# Mutating an antibody Fv against a HIT domain protein

The starting design was an antibody Fv modelled against a HIT domain-containing protein from the Terrabacteria group.

Target, possibly one domain of the protein: MSPTIPERIEAARAGANPTVVCRMPSGWVVLCDMQFLSGYCILLSDPPVPSLNDLSRSLRAEYLCDMAIVGDALMEVTGAYRINYAIAGNTDPYLHAHIVPRYLSEPEALRKGLPWSHPKEEMDTILFDAERDRPLMEKLREAIQKRL

Starting Fv: VH: DVQLQESGPSLVKPSQTLSLTCSVTGDSIIVRFLSWIRKFPGNRLEYMGYVMRNGETYYNPSLKSRISITRDTSKNQYYLDLNSVTTEDTATYYCANHTLEYWGQGTLVTVSA VL: DIVLTQSPATLSVTPGNSVSLSCRASQSVKVMLHWYQQKSHESPRLLIKAAKFRASGIPSRFSGSGSGTDFTLSINSVETEDFGMYFCQQSYDDNATFGGGTKLEIK

Predicted complex (target, then binder):
Amino acid sequence: MSPTIPERIEAARAGANPTVVCRMPSGWVVLCDMQFLSGYCILLSDPPVPSLNDLSRSLRAEYLCDMAIVGDALMEVTGAYRINYAIAGNTDPYLHAHIVPRYLSEPEALRKGLPWSHPKEEMDTILFDAERDRPLMEKLREAIQKRL
Amino acid sequence: DVQLQESGPSLVKPSQTLSLTCSVTGDSIIVRFLSWIRKFPGNRLEYMGYVMRNGETYYNPSLKSRISITRDTSKNQYYLDLNSVTTEDTATYYCANHTLEYWGQGTLVTVSA
Amino acid sequence: DIVLTQSPATLSVTPGNSVSLSCRASQSVKVMLHWYQQKSHESPRLLIKAAKFRASGIPSRFSGSGSGTDFTLSINSVETEDFGMYFCQQSYDDNATFGGGTKLEIK
């Protein structure tokens, strides 16, 4: 079974989460388990709270600002033409933001849809790989850090 | 890890301004808001306010007319000024990050004639 | 202001026994309630964040529960190093407030 968000955060604090890109003031930037759109990140809120609306106004502003900083860093390091942001939580009910780079190389029919309109086979098979993804993660970490 | 350290005078006369510095060292990336908290004799804790790295502030309404929290990004230092102090401002003053997870050691400030 | 009322003010316990400390908020703070330990001459130490999540390095004998207005810190099998002050704190709004504290002392 996939780890829950609180479990992922606990592993991140212990240095045992291989998907971690870096810590930010509002939480942890990780690569998503799925990498069908290369550089697909998640910002995990730390402390884990049920939703964006459970954060105070100032903490919520910090979280949203951190989310946008990750997007800026992704634009720098991936060549994405747009970043899609989504905060849901229906399945894993802890605050996390999907930060998804979009590419002109995506099939034209899919570019106008949500990221998850990509074929299920791609989503299920193009997964995080620590060796493959390390160079991107290092560039992204550096790009995020200089914007903080 | 990040480390926070308060510094400043331990004795201030009534009606003067209490001025303290918080120095942040180590992994300062996790300190976007820097908060000041004080502990009065008798173990009562009071949140005083914060300053963000971009200079925006929030102040406890009970202190709003007397408090200023500022920063110097080049020195990674944060400052507390509390004007027109009275003996009721005698307390141990702490700086901490915005989630109050990392705290300085605290510095006792006594206000007396 | 959101008032946090801690009870009891003092709790005497023999090491090895378990205790529960209460924090009640004057209005809902949802899950934005945190617990701290402070020993003599030390800075506060974060124990529990967001009602139930232990901070890094906190022993598993500490646990938190609750949401809304009623929160509990539980210490299973109290050890001698656990004696000291315990505070709750809310971060639901920008005007954070602390409870009055519970002193945990040896019986």

Binder residues are marked VH or VL and numbered sequentially along each chain; unmarked residues are the target's. All structures and effects came from computational prediction, and none was confirmed by experiment.

VH sat against a target helix, where VH R32 formed salt bridges with E62 and D66, and VH F33, Y50 and H98 packed around S58, L59 and E62. VL covered the loop from D46 to P50, with VL K49 paired to D46 and VL F53 against P6, P48 and Y94. This was the first parent, meaning the best design so far.

## 1. VH I30D and VL M32I

VH I30D with VL M32I was predicted to diminish binding. VL M32 had packed against V49 and D54, while VH I30 only grazed P25. Branched isoleucine may fit less well than flexible methionine, but the new pose was too uncertain to tell.

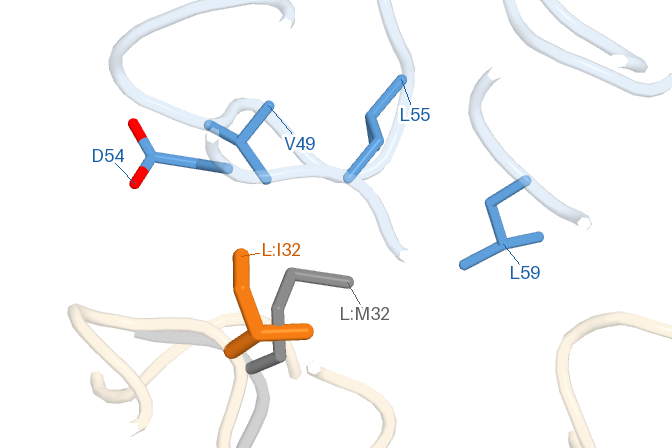
VL M32I near V49, D54, L55 and L59, with the old side chain gray, the new one orange and target residues blue. Throughout, dashed lines are the polar contacts of just the one model drawn; the text counts only contacts that most of the models share.

## 2. VH I29T and VL S91K

Combining VH I29T and VL S91K was predicted to be roughly neutral, and the parent stayed. VH I29 had rested on Q145 and L148, and VL S91 had skimmed S56 and L59. No reliable pose emerged to show how the replacements sat.

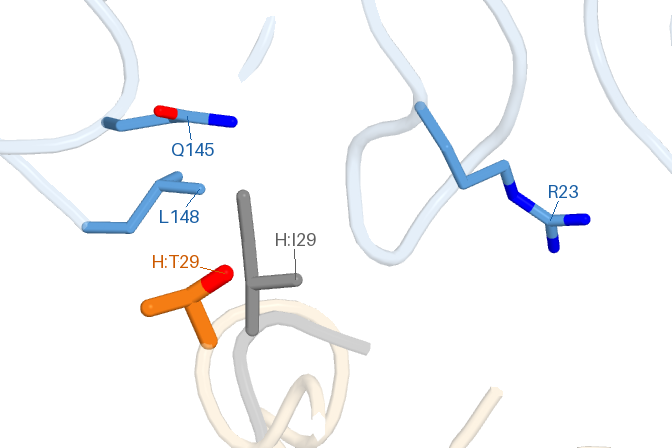
VH I29T beside R23, Q145 and L148.

## 3. VH S28F and VL N95P

VH S28F plus VL N95P gave a predicted loss. Neither original residue had touched the target consistently, and the mutant's placement was uncertain, so contacts did not explain the result.

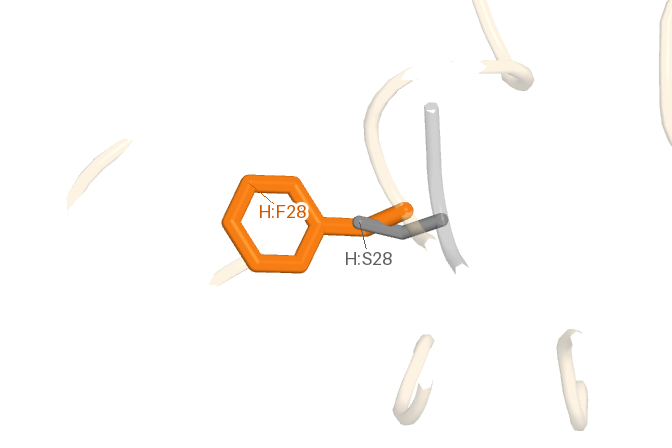
VH S28F, with no target residue close enough to draw.

## 4. VH I29L and VL K49R

VH I29L and VL K49R were predicted to boost binding greatly, and both entered the parent. VL R49 kept the D46 salt bridge and P47 packing, reached E10, and packed against R13 despite their like charges. Arginine's broad guanidinium group plausibly suited this mix of acids and stacking partners. VH L29 held L148 but not Q145, and VL S56 and D94 gained hydrogen bonds to R13 and S56, respectively. Neither mutation was tested alone.

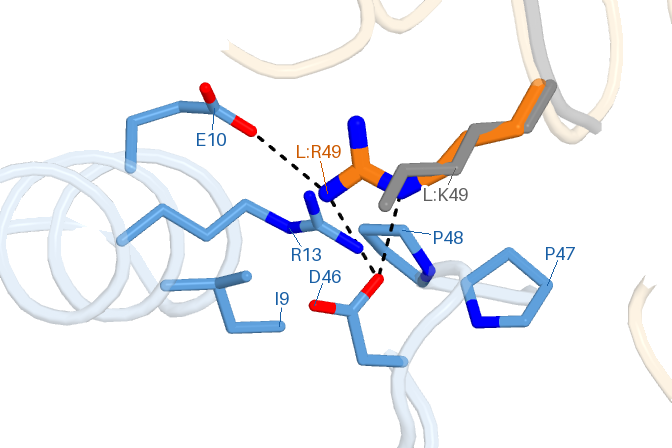
VL K49R among E10, R13, D46 and P47.

## 5. VH F33W and VL D94S

A large predicted loss followed VH F33W with VL D94S. VH F33 had packed on S58 and E62, and VL D94 had hydrogen-bonded to S56 and S58. Tryptophan may have crowded the helix, or serine fallen short of those partners; the pose was unresolved.

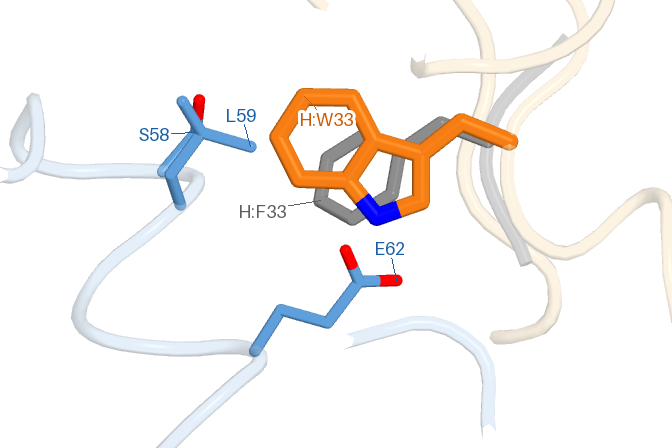
VH F33W laid onto the parent's pose, near S58, L59 and E62.

## 6. VH I30A and VL S91D

The VH I30A, VL S91D design was predicted to be strongly deleterious. Alanine gave up VH I30's packing on R23 and M24, while VL D91, like the serine, only brushed S56 and L59. VH H98 shifted from S58 and L59 toward P25, and VL M32 left V49, suggesting that the disturbance spread.

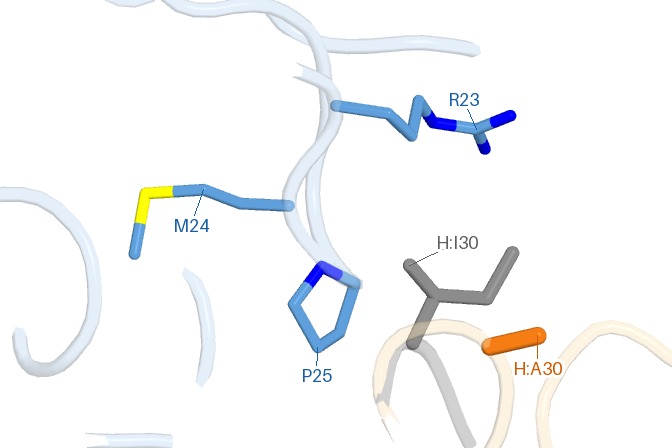
VH I30A near R23, M24 and P25.

## 7. VL A50W and VL S56D

VL A50W together with VL S56D was predicted to diminish binding sharply. VL A50 had lain at the edge of P47 and P48, perhaps leaving little room for tryptophan. VL S56 had hydrogen-bonded to R13; aspartate could in principle pair there, but no dependable pose supported that.

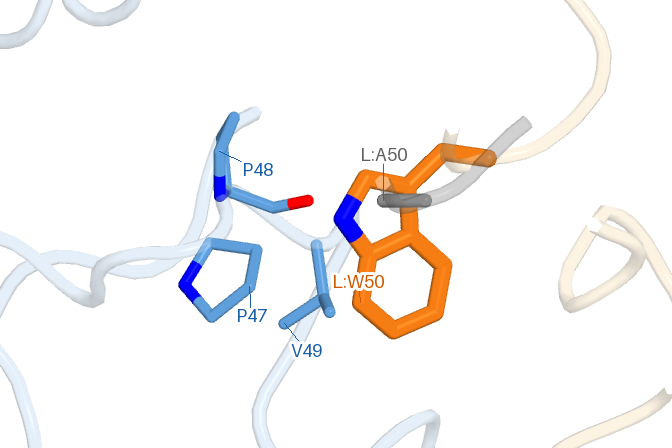
VL A50W beside P47, P48 and V49.

## 8. VL K30E and VL M32F

For VL K30E and VL M32F, the prediction was a large loss. VL K30 had lain against D54, which glutamate would probably repel, and a rigid ring might not fit where VL M32 met V49. The model could not place the mutant confidently.

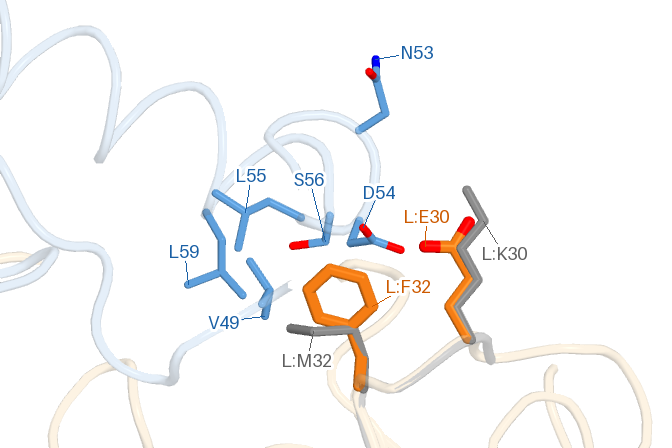
VL M32F and K30E laid onto the parent's pose, near V49, N53 and D54.

## 9. VH Y102R and VL D94R

VH Y102R and VL D94R were predicted to be highly deleterious, and the pose was uncertain. Arginine probably could not replace VL D94 as a hydrogen-bond acceptor for S56 and S58. VH Y102 had grazed R23, where another positive charge might be repelled.

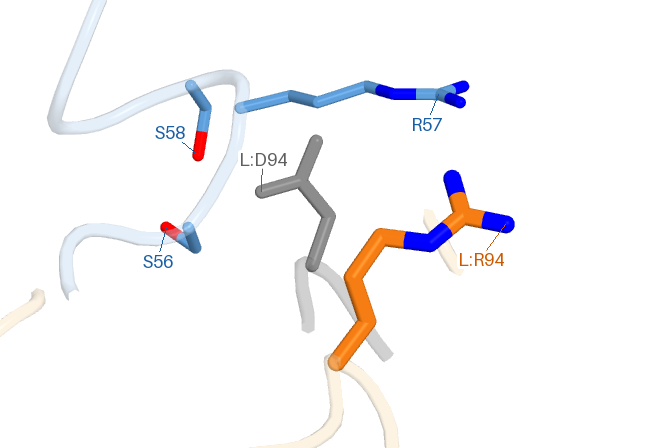
VL D94R beside S56, R57 and S58.

## 10. VH T99K and VL R49K

VH T99K with the reversion VL R49K left predicted binding about level, so neither was kept. VL K49 retained D46 but lost the E10 bridge and R13 packing. VH T99 had made little contact, whereas lysine hydrogen-bonded to the backbones of P25 and D46, albeit near the positive R23. These changes may have offset each other.

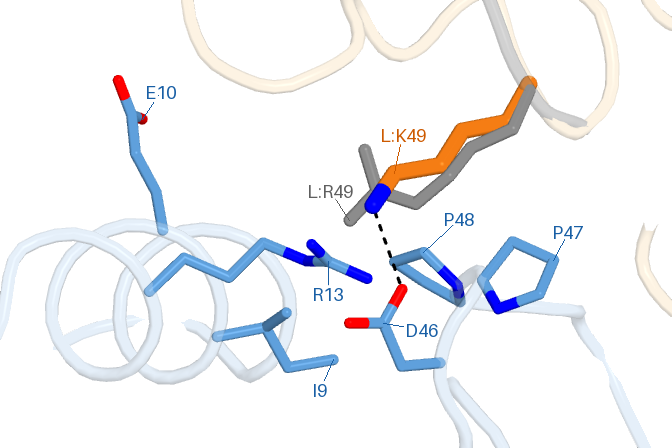
VL R49K among E10, R13, D46 and P47.

## 11. VH V31G and VL S91D

VH V31G paired with VL S91D produced a large predicted gain and became the parent. Both new residues made only glancing contact. However, VH L29 moved from L148 onto R23 and M24, and VH R32 traded packing on P25 and E62 for a hydrogen bond from its backbone to E62. Glycine's flexibility may have let CDR-H1 resettle. VL S91D had also appeared in design 6, so the accompanying VH mutation evidently mattered.

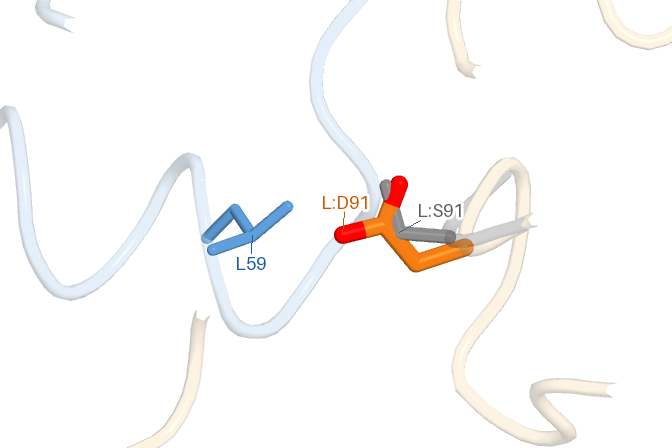
VL S91D near L59.

## 12. VH S28N, VH I30V and VH Y58N

VH S28N, I30V and Y58N together were predicted to be beneficial and were carried forward. VH N28 kept serine's packing on L148 and added a hydrogen bond to its backbone, as an amide readily can. VH V30 just reached E62, and VH position 58 still had no steady contact. Elsewhere, VH Y102 gained a hydrogen bond to R23, and VL D94 regained one to S56. The credit could not be divided.

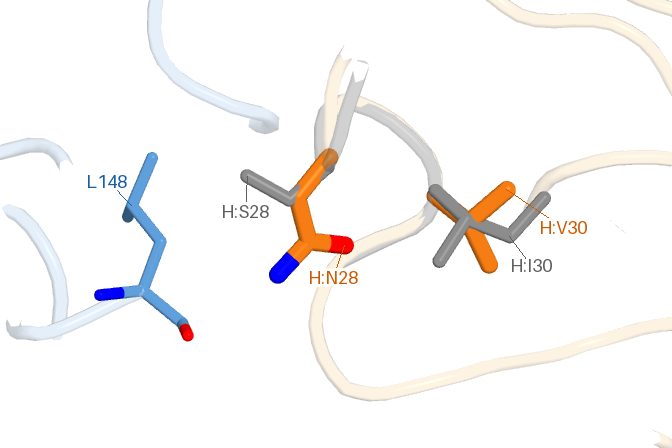
VH S28N and I30V, with target L148.

## 13. VH Y50Q and VL S56M

With VH Y50Q and VL S56M, predicted binding fell. Glutamine lost most of the aromatic ring's contact with S58, and methionine exchanged the R13 hydrogen bond for packing on R13 and A14. VH N28 also left L148. New salt bridges from VH R53 to E62 and D66 apparently did not compensate.

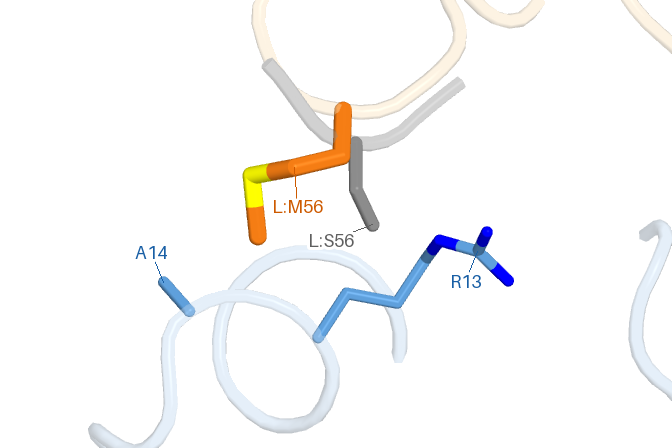
VL S56M beside R13 and A14.

## 14. VH R32L, VH R53L and VH T99V

VH R32L, R53L and T99V were predicted to diminish binding. VH L32 preserved the backbone hydrogen bond to E62 and packing on C65, but could not form salt bridges with E62 and D66. That was the likeliest cause, since the other positions had hardly touched the target.

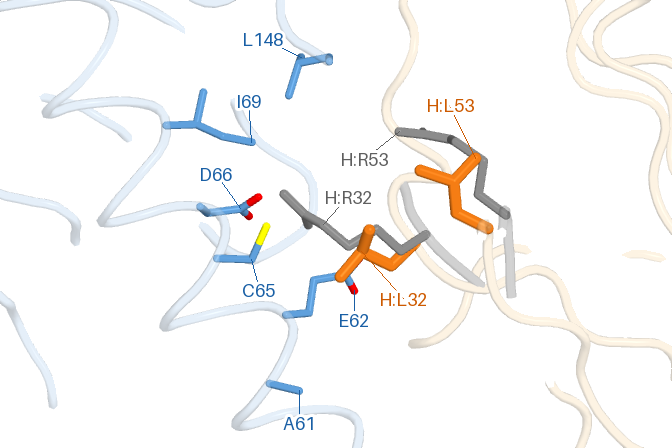
VH R32L and R53L near E62, C65, D66 and L148.

## 15. VH E101D and VL K52S

VH E101D plus VL K52S brought a steep predicted loss. VH E101 had formed salt bridges with R13 and R23; aspartate, one methylene shorter, held neither. VH Y102's bond to R23 also disappeared. VL S52 lost only a marginal contact with Y94.

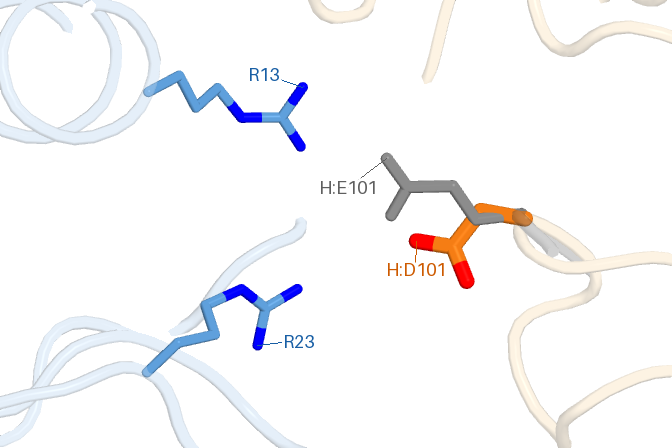
VH E101D with R13 and R23.

## 16. VH E101D and VL F53Y

VH E101D, now with VL F53Y, was predicted to be strongly deleterious. The VH E101 bridges and VH Y102 bond vanished again, and VL R49 lost D46. VL Y53 kept P6 and P48 but not Y94. The repeated loss implicated aspartate's short reach, although it was never tested alone.

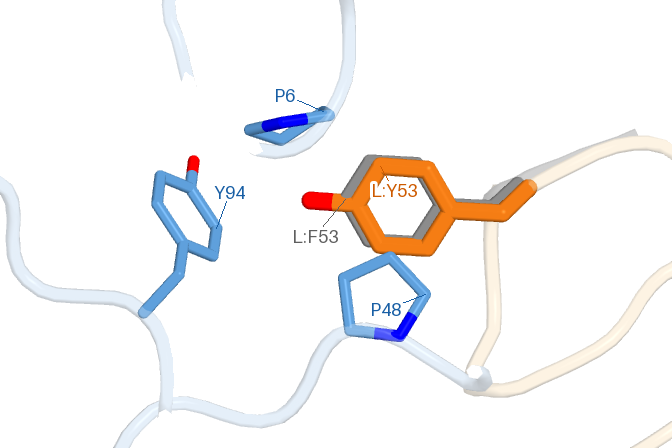
VL F53Y near P6, P48 and Y94.

## What the predictions favor

Design 12 was the best overall, with a confidently modelled interface and a large predicted gain over the start. It carried VH S28N, I29L, I30V, V31G and Y58N, and VL K49R and S91D.

Final Fv: VH: DVQLQESGPSLVKPSQTLSLTCSVTGDNLVGRFLSWIRKFPGNRLEYMGYVMRNGETNYNPSLKSRISITRDTSKNQYYLDLNSVTTEDTATYYCANHTLEYWGQGTLVTVSA VL: DIVLTQSPATLSVTPGNSVSLSCRASQSVKVMLHWYQQKSHESPRLLIRAAKFRASGIPSRFSGSGSGTDFTLSINSVETEDFGMYFCQQDYDDNATFGGGTKLEIK

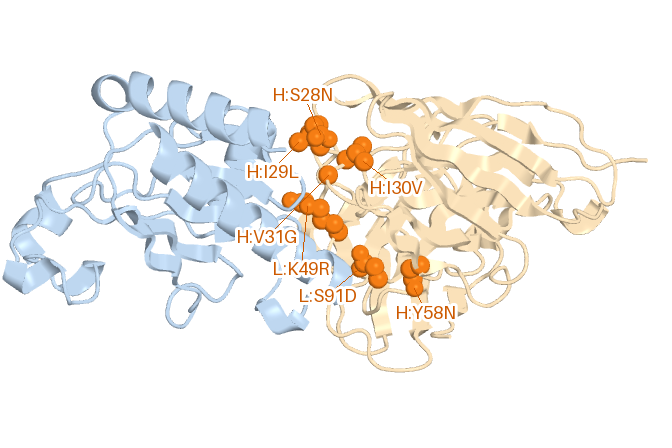
The final complex, with the target pale blue, the binder pale orange and side chains changed from the start as orange spheres.

Because mutations came in groups, preferences at single positions remain inferences. The predictions favor complementary charges with enough reach: glutamate at VH 101 for R13 and R23, arginine at VH 32 for E62 and D66, lysine at VL 30 for D54, and arginine or possibly lysine at VL 49 for D46. They favor hydrogen bonds from VL D94 to S56 and S58, VL S56 to R13, and VH N28 to the L148 backbone. Packing came from aromatics at VH 33, VH 50 and VL 53, and from VH L29 on R23 and M24, with a flexible glycine nearby at VH 31.

The predictions argue against shortening VH E101, removing or reversing the paired charges, and placing larger rings at VH 33, VL 32 or VL 50.